# Mutating a minibinder against a family 2 glycosyltransferase

The target is a glycosyltransferase family 2 protein from Candidatus Gottesmanbacteria bacterium.

Target sequence: MMKDGISIIMPAYNEAGNLERAVTSASAVCRKLHIPFEILIVNDGSSDATGDEAETIAKQFPKVRVIQRPCNIGFGYAFRLGLAEASYSYTTLFPSDNEMKKSSFEDLIRARHKADFISAYMANPLMRTMDRRIISHLFVTLCNLLFHLDLRYYTGPFICKTSLVKQAGLTSDGPTFLAELRIRLIGRGATVLEIPFLFEPRKSGVASVFRGKTIYHTGKILIDLIAEDIRGTLRK

Starting binder sequence: MEDEAFAEFARELLRAFRLAYEGRLTLEVAERAIEAARRARRLGPSPEETLRRAARHMKGEPDYAYVVRKLQEDEDEEQ

Predicted starting complex, target first:
């Protein structure tokens, strides 16, 4: 049995200048709630100072560990490496650009016992243009229809028992793993509770996986699902 | 017939992506693609096979080259 607590996976690619605030924010929430935790920064082969910054942070923060990659593969691959090192009973994701509001992260953690999978959906869509909102609606509705699910959002933060996340058999190397995880776990009967989350405006660096190029991410997820069928992982 | 449903799904999905890239995607266009997906899903043995069968028709659609190019341009920028 894994120790009670939260393993916070923090994939990072070219996030120099953002990591310490993200670590501080995630840590502050877990300390406020008196919950044991670790932060696993996975440097996915950054070309900037991200890797060095992560090592400095790990020297300052005893609950922080760093996993260094020599080259970039993708957000989902980095997540799987962090997952392999996770030592606490619950796994969650905190964006390395500190995009998630602390109150939303707190709500996620507080809800962790209420269902097998706690799924966050975006509550402040007015920060997106109308066309981005429509393409997101298309994607969510397509996934619900294709996989016989009833989710509000597929690509947001989550918290789930580490054992269940490991059993999902995630294969996606990119941000599609967020949808893959939901489809695999909830499609296999895991209970779900959906809660709202709010995101913060970016302070520096590139857009986080939770905001980015919606059209591209939607298209990429659909392409990857086809590719996984070709590899036979979804044919059963 | 079954091919018609998968071809329609491919066509409506590519049109929705094209219009999204042009800043002209409407709810009506998105709902048309969703309805085409619903018809195709009823005929496909799995979600993945439904997508794969629709994908076989995509190269023949007028919006295909545009959408693929835009997706590739975005992927190159993500690298």

All structures and binding effects here come from computation, not from measurement.

## Round 1: P47Y

P47Y, in binder helix 3, is expected to hurt binding. Tyrosine lies against target L146 and F147 just as proline does, so the larger ring finds no new partner. Binder F9 gains contact with target L146, but binder R41 loses its hold on that leucine, including a backbone hydrogen bond, which may explain the cost. The starting sequence remains the working design.

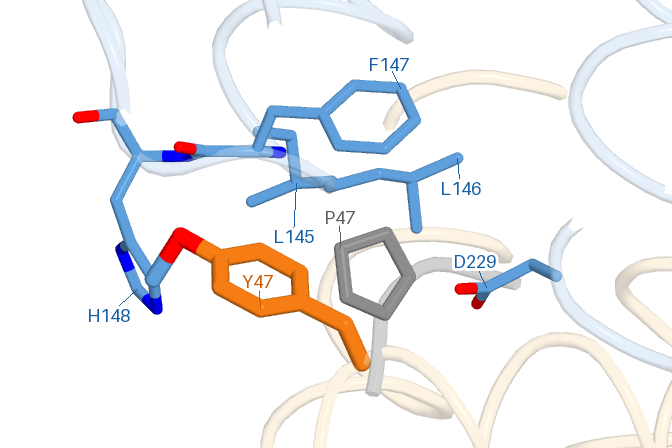
P47Y near target L146 and F147, with the old side chain gray, the new one orange and target residues blue. In every panel, a dashed line is a polar contact in that particular model; the text counts only contacts that most of the models share.

## Round 2: R41F

The predicted effect of R41F, in helix 2, is strongly negative. Arginine rests against target L145 and L146 and hydrogen-bonds to the L146 backbone, whereas the mutant cannot be placed reliably on the target. Phenylalanine offers hydrophobic surface but no side-chain hydrogen bond donor, so the polar tip probably matters. R41 stays.

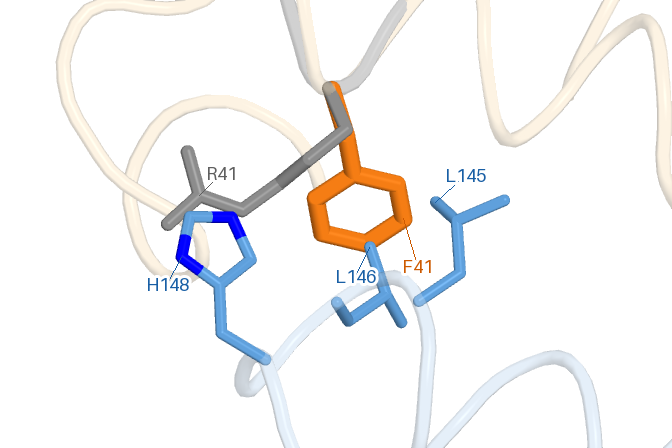
R41F laid onto the earlier design's pose, beside target L145, L146 and H148.

## Round 3: A54V

A54V, in helix 3, is expected to help. Alanine has no consistent contact with the target, while valine just reaches target I226, and binder F9 picks up target L146. The extra methyl groups may fill a little space beside a hydrophobic surface. V54 joins the working design.

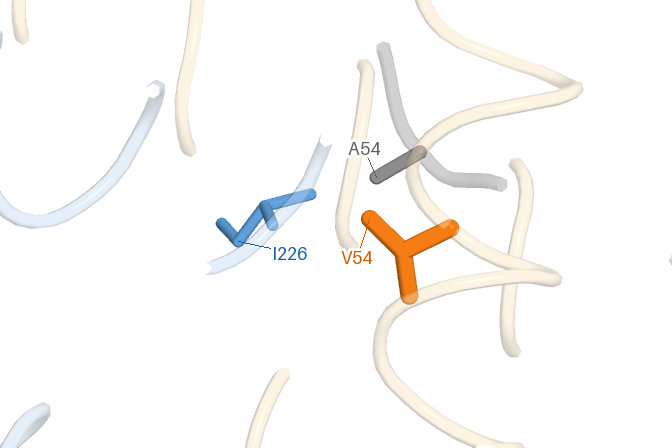
A54V next to target I226.

## Round 4: L51Y, M58L and E75Y

Together, L51Y, M58L and E75Y are expected to hurt badly. In helix 3, L51 sits against target F147, L225 and I226, and M58 against target I223 and I226. E75, in helix 4, leans on target Y216. The mutant has no dependable binding pose. Tyrosine could crowd the hydrophobic site at position 51, but the three changes cannot be separated, and none is kept.

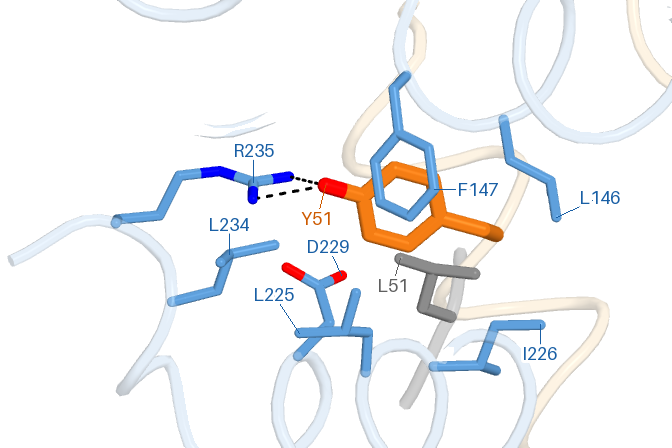
L51Y among target residues including F147, L225 and I226.

## Round 5: I34Y, P47R and L51R

Combining I34Y, P47R and L51R has a large negative predicted effect. In helix 2, I34 covers target L138 and T141; tyrosine keeps L138, leaves T141 and hydrogen-bonds to target H137 and the I134 backbone. Binder R47 bonds to the target's G187 backbone, and binder R51 forms a salt bridge with target D229 but gives up L225 and I226.

The whole binder shifts, and its R38 and R41 lose contacts with target L145 and H148, respectively. New polar bonds apparently do not make up for the disturbed fit, and the set is dropped.

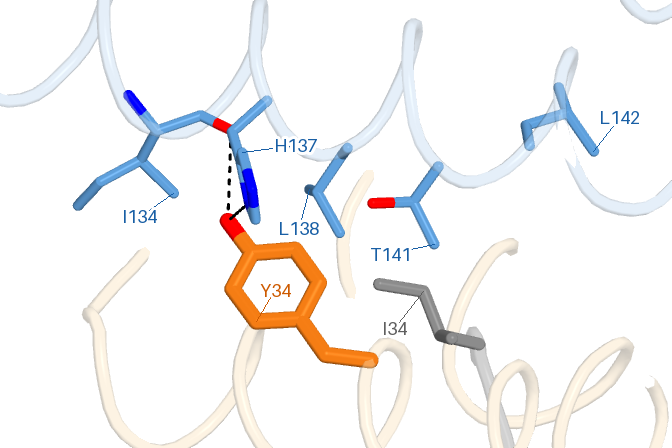
I34Y near target I134, H137, L138 and T141.

## Round 6: A55V

A55V, in helix 3, is expected to hurt severely. Alanine already nestles against target I226 and A227, and with valine the model finds no convincing placement. The same substitution is favorable next door at position 54, but that alanine had room to grow toward the target. Here a branched side chain probably does not fit, and A55 stays.

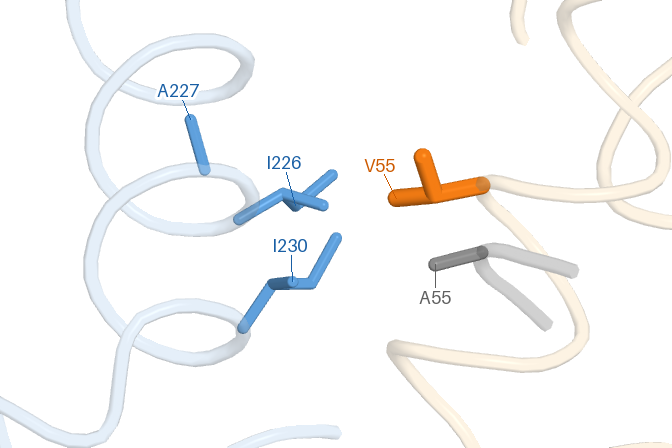
A55V facing target I226, A227 and I230.

## Round 7: T26V, Y64L and D74V

For T26V, Y64L and D74V, the predicted effect is sharply negative. Loop residue T26 grazes target I134. In helix 4, Y64 has no regular target partner and D74 rests on target Y216. The mutant's position is uncertain, and these modest contacts do not explain so large a loss. All three mutations are discarded.

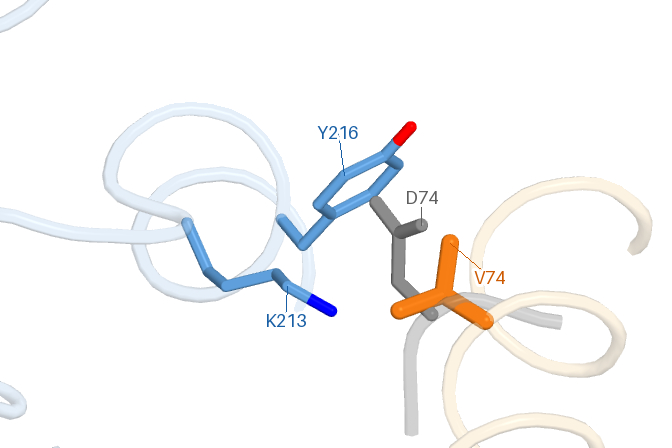
D74V beside target K213 and Y216.

## Round 8: I34V, R52F and E75Q

I34V, R52F and E75Q are expected to hurt as a group. Valine, one carbon shorter than isoleucine, keeps target T141 but no longer reaches L138. In helix 3, F52 meets target R231 where arginine had no lasting contact. Binder Q75 stays on target Y216, though binder E78 slips off it. Reduced packing is a plausible cause, and the working design is unchanged.

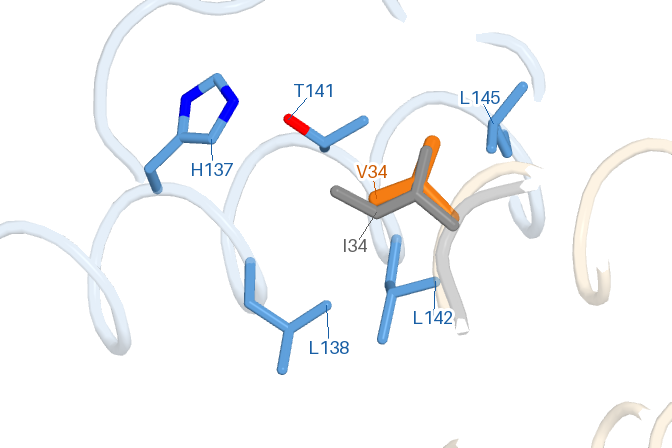
I34V near target L138 and T141.

## Round 9: F17Y, L25E and E75D

The predicted effect of F17Y, L25E and E75D is heavily negative. F17, in helix 1, lies across target I135, T218, G219 and L222. Loop residue L25 covers target I134 and I135, and binder E75 touches target Y216. No trustworthy pose emerges for the mutant. Bringing a hydroxyl and a charge onto largely nonpolar surfaces is likely costly, though neither is tested alone. The set is rejected.

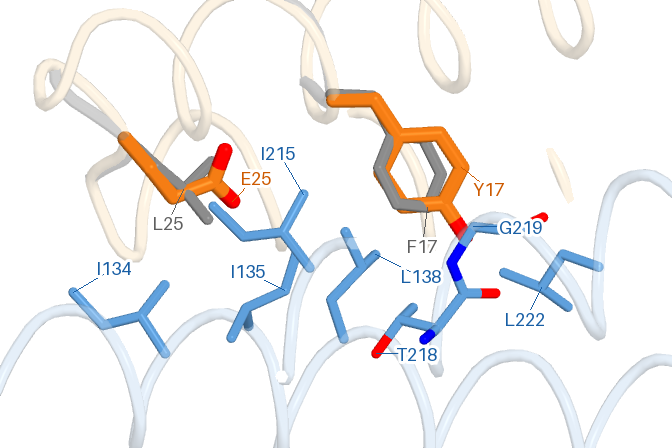
F17Y and L25E laid onto the earlier design's pose, near target I134, I135, G219 and L222.

## Round 10: E2A, L25I and E48A

E2A, L25I and E48A together are expected to help. Position 2, in helix 1, stays out of the interface, and A48, in helix 3, brushes target K236 where glutamate had no stable partner. Binder I25 keeps target I134 and trades I135 for D131, while binder A20 takes up I135 and binder E78 leaves target Y216.

The target's isoleucine pair thus remains under hydrophobic cover. No single mutation can claim the gain, and all three enter the working design.

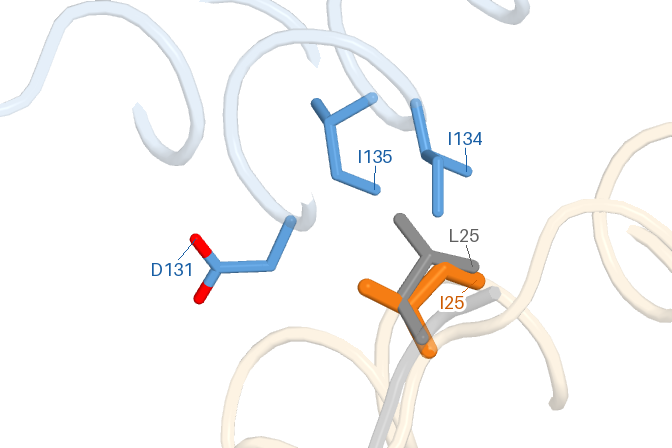
L25I against target D131, I134 and I135.

## Round 11: L13F, Y21F and R52Q

L13F, Y21F and R52Q are expected to hurt considerably. In helix 1, L13 lightly touches target L142, L222 and I226, while phenylalanine presses on the two leucines only. Y21 skims target Y216, whereas F21 lies on target I215. Binder R52 forms a salt bridge with target D229 in the current model, and neutral glutamine loses that contact. This may contribute, as may crowding by F13. None is carried forward.

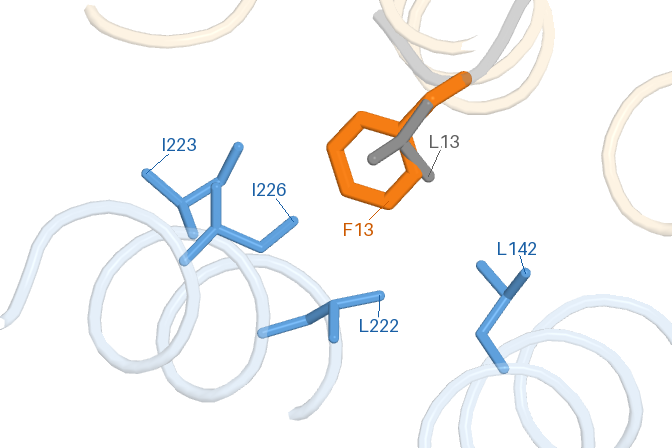
L13F near target L142, L222 and I226.

## Round 12: L14E, R41Y and L71I

With L14E, R41Y and L71I, the predicted effect is very negative. L14, in helix 1, does not regularly meet the target, and L71, in helix 4, sits against target Y216 and G219. Binder R41 now hydrogen-bonds to target H148 and the L145 backbone. The mutant cannot be positioned with confidence. This echoes R41F and suggests that aromatic rings replace this arginine poorly, although the other changes may add damage. All three are dropped.

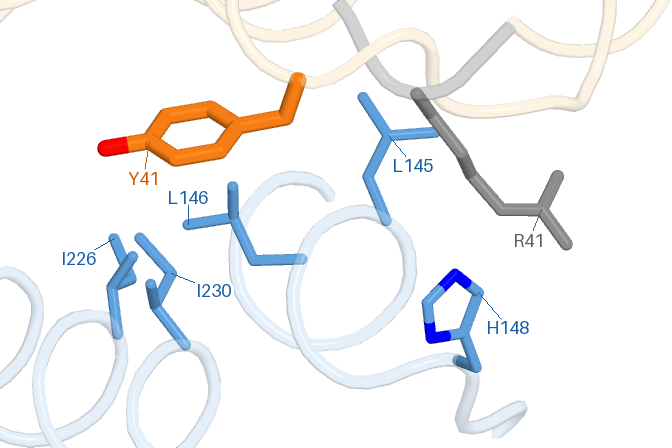
R41Y beside target L145, L146 and H148.

## Round 13: E31I and E77N

The pair E31I and E77N is expected to hurt greatly. E31, in helix 2, hydrogen-bonds to target H137, while E77, in helix 4, has no persistent partner in the current model. The mutant's binding mode is unresolved. An isoleucine side chain cannot make the histidine bond, so E31I is the likelier cause. Both glutamates stay.

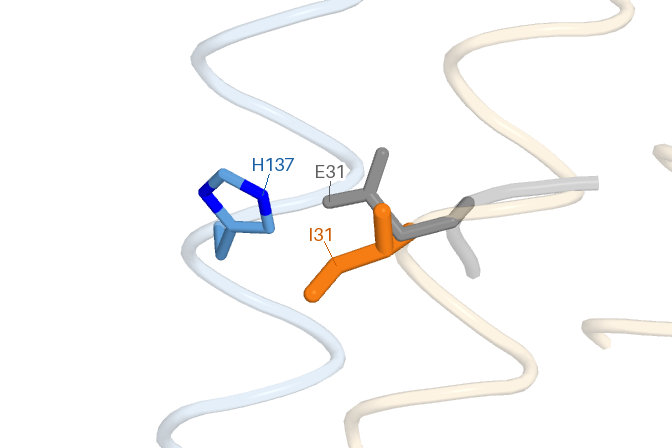
E31I laid onto the earlier design's pose, next to target H137.

## Round 14: E8R and M58L

E8R with M58L has a positive predicted effect. Position 8, in helix 1, remains clear of the target with either charge. Binder M58 rests on target I226, whereas leucine makes light contact with both I223 and I226. Binder E78 also returns to target Y216.

These small changes do not fully explain the gain. They do show that leucine can be accommodated here, casting suspicion on the tyrosines of round 4. Both mutations join the working design.

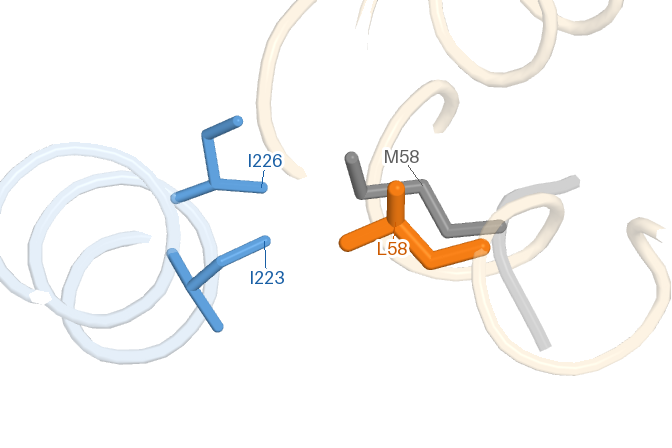
M58L near target I223 and I226.

## Round 15: I34T, L58V and E75L

I34T, L58V and E75L are expected to hurt substantially, and the resulting complex is too uncertain to read contacts from. Threonine puts a smaller, polar group where binder I34 covers target L138 and T141. Valine shortens binder L58, which only just reaches target I223 and I226. Leucine cannot reproduce the salt bridge that binder E75 now makes with target K220. Any of these could matter, and none is retained.

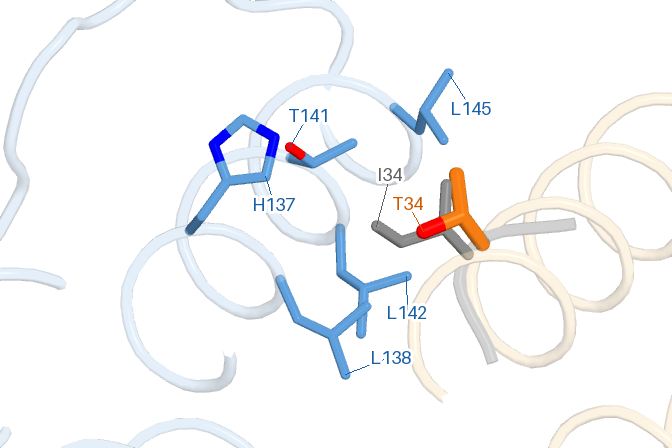
I34T facing target L138 and T141.

## Round 16: I25M, D74E and E78L

For I25M, D74E and E78L, the predicted effect is negative by a wide margin. Binder M25 keeps target I134 and I135 but lets go of D131. In helix 4, E74 exchanges aspartate's salt bridge with target K213 for a hydrogen bond to the Y216 backbone. L78 contacts target K213 and Y216 but lacks glutamate's hydrogen bond to H217. Binder F17 also loses target I215.

Helix 4 stays in contact, so its lost polar pairings may be part of the cost. The working design stands.

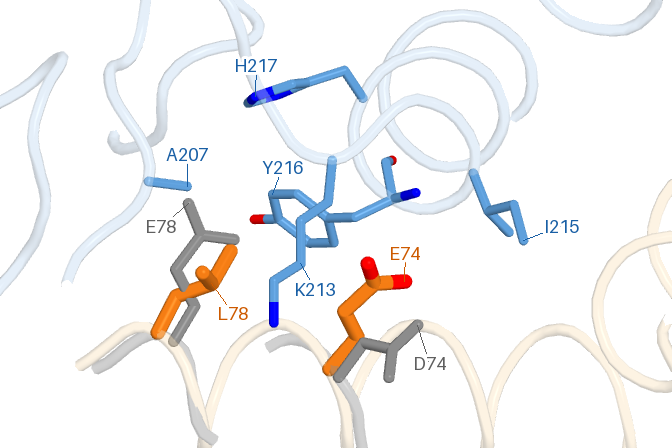
E78L and D74E around target K213, Y216 and H217.

## Round 17: F9W and L51E

F9W and L51E are expected to hurt a great deal. In helix 1, tryptophan meets target L142 and L146 just as phenylalanine does. Binder E51 keeps leucine's neighbors, target L146 and F147, but puts a charge against them and sits close to the like charge of target D229. Desolvation and repulsion are plausible penalties, though W9 may share the blame. Binder F17 also loses target I215, and binder E78 its bond to target H217. Neither mutation is kept.

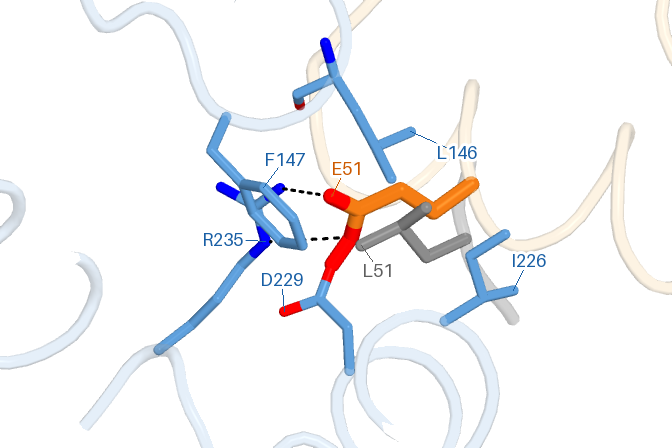
L51E near target L146, F147 and D229.

## The final design

The best design overall comes from round 14 and carries E2A, E8R, L25I, E48A, A54V and M58L. Its interface is modelled with confidence, and it is predicted to bind far better than the starting design.

Final binder sequence: MADEAFARFARELLRAFRLAYEGRITLEVAERAIEAARRARRLGPSPAETLRRVARHLKGEPDYAYVVRKLQEDEDEEQ

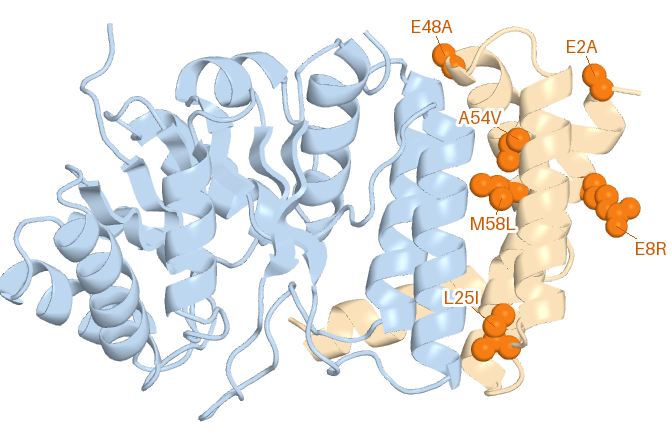
The whole final complex, with the target pale blue, the binder pale orange and side chains that differ from the start as orange spheres.

## What this target wants from a binder

The predictions favor closely fitted nonpolar side chains over the target's hydrophobic helices. Binder F9 and L51 cover the patch of target L142, L146 and F147. Binder F17, A20 and Y21 gather around target I215, with F17 extending to G219 and L222. Binder I25 lies on target I134 and I135, and binder I34 on target L138 and T141. Near target I226, the binder's favored residues are valine at 54, alanine at 55 and leucine at 58.

Around this core, the models favor specific polar partners: binder E31 for target H137, and binder R41 for target L145 and H148. On helix 4, L71 lies against target Y216, surrounded by acidic side chains. D74 and E77 pair with target K213, E75 with target K220, and E78 with target H217.

The clearest changes to avoid, each predicted to hurt on its own, are phenylalanine at binder position 41, valine at 55 and tyrosine at 47. Evidence from combined mutations is less direct, but it argues against charge or an aromatic ring at 51, resizing I34, putting polar groups at 17 or 25, and removing the carboxylates that pair with the target's lysines and histidines.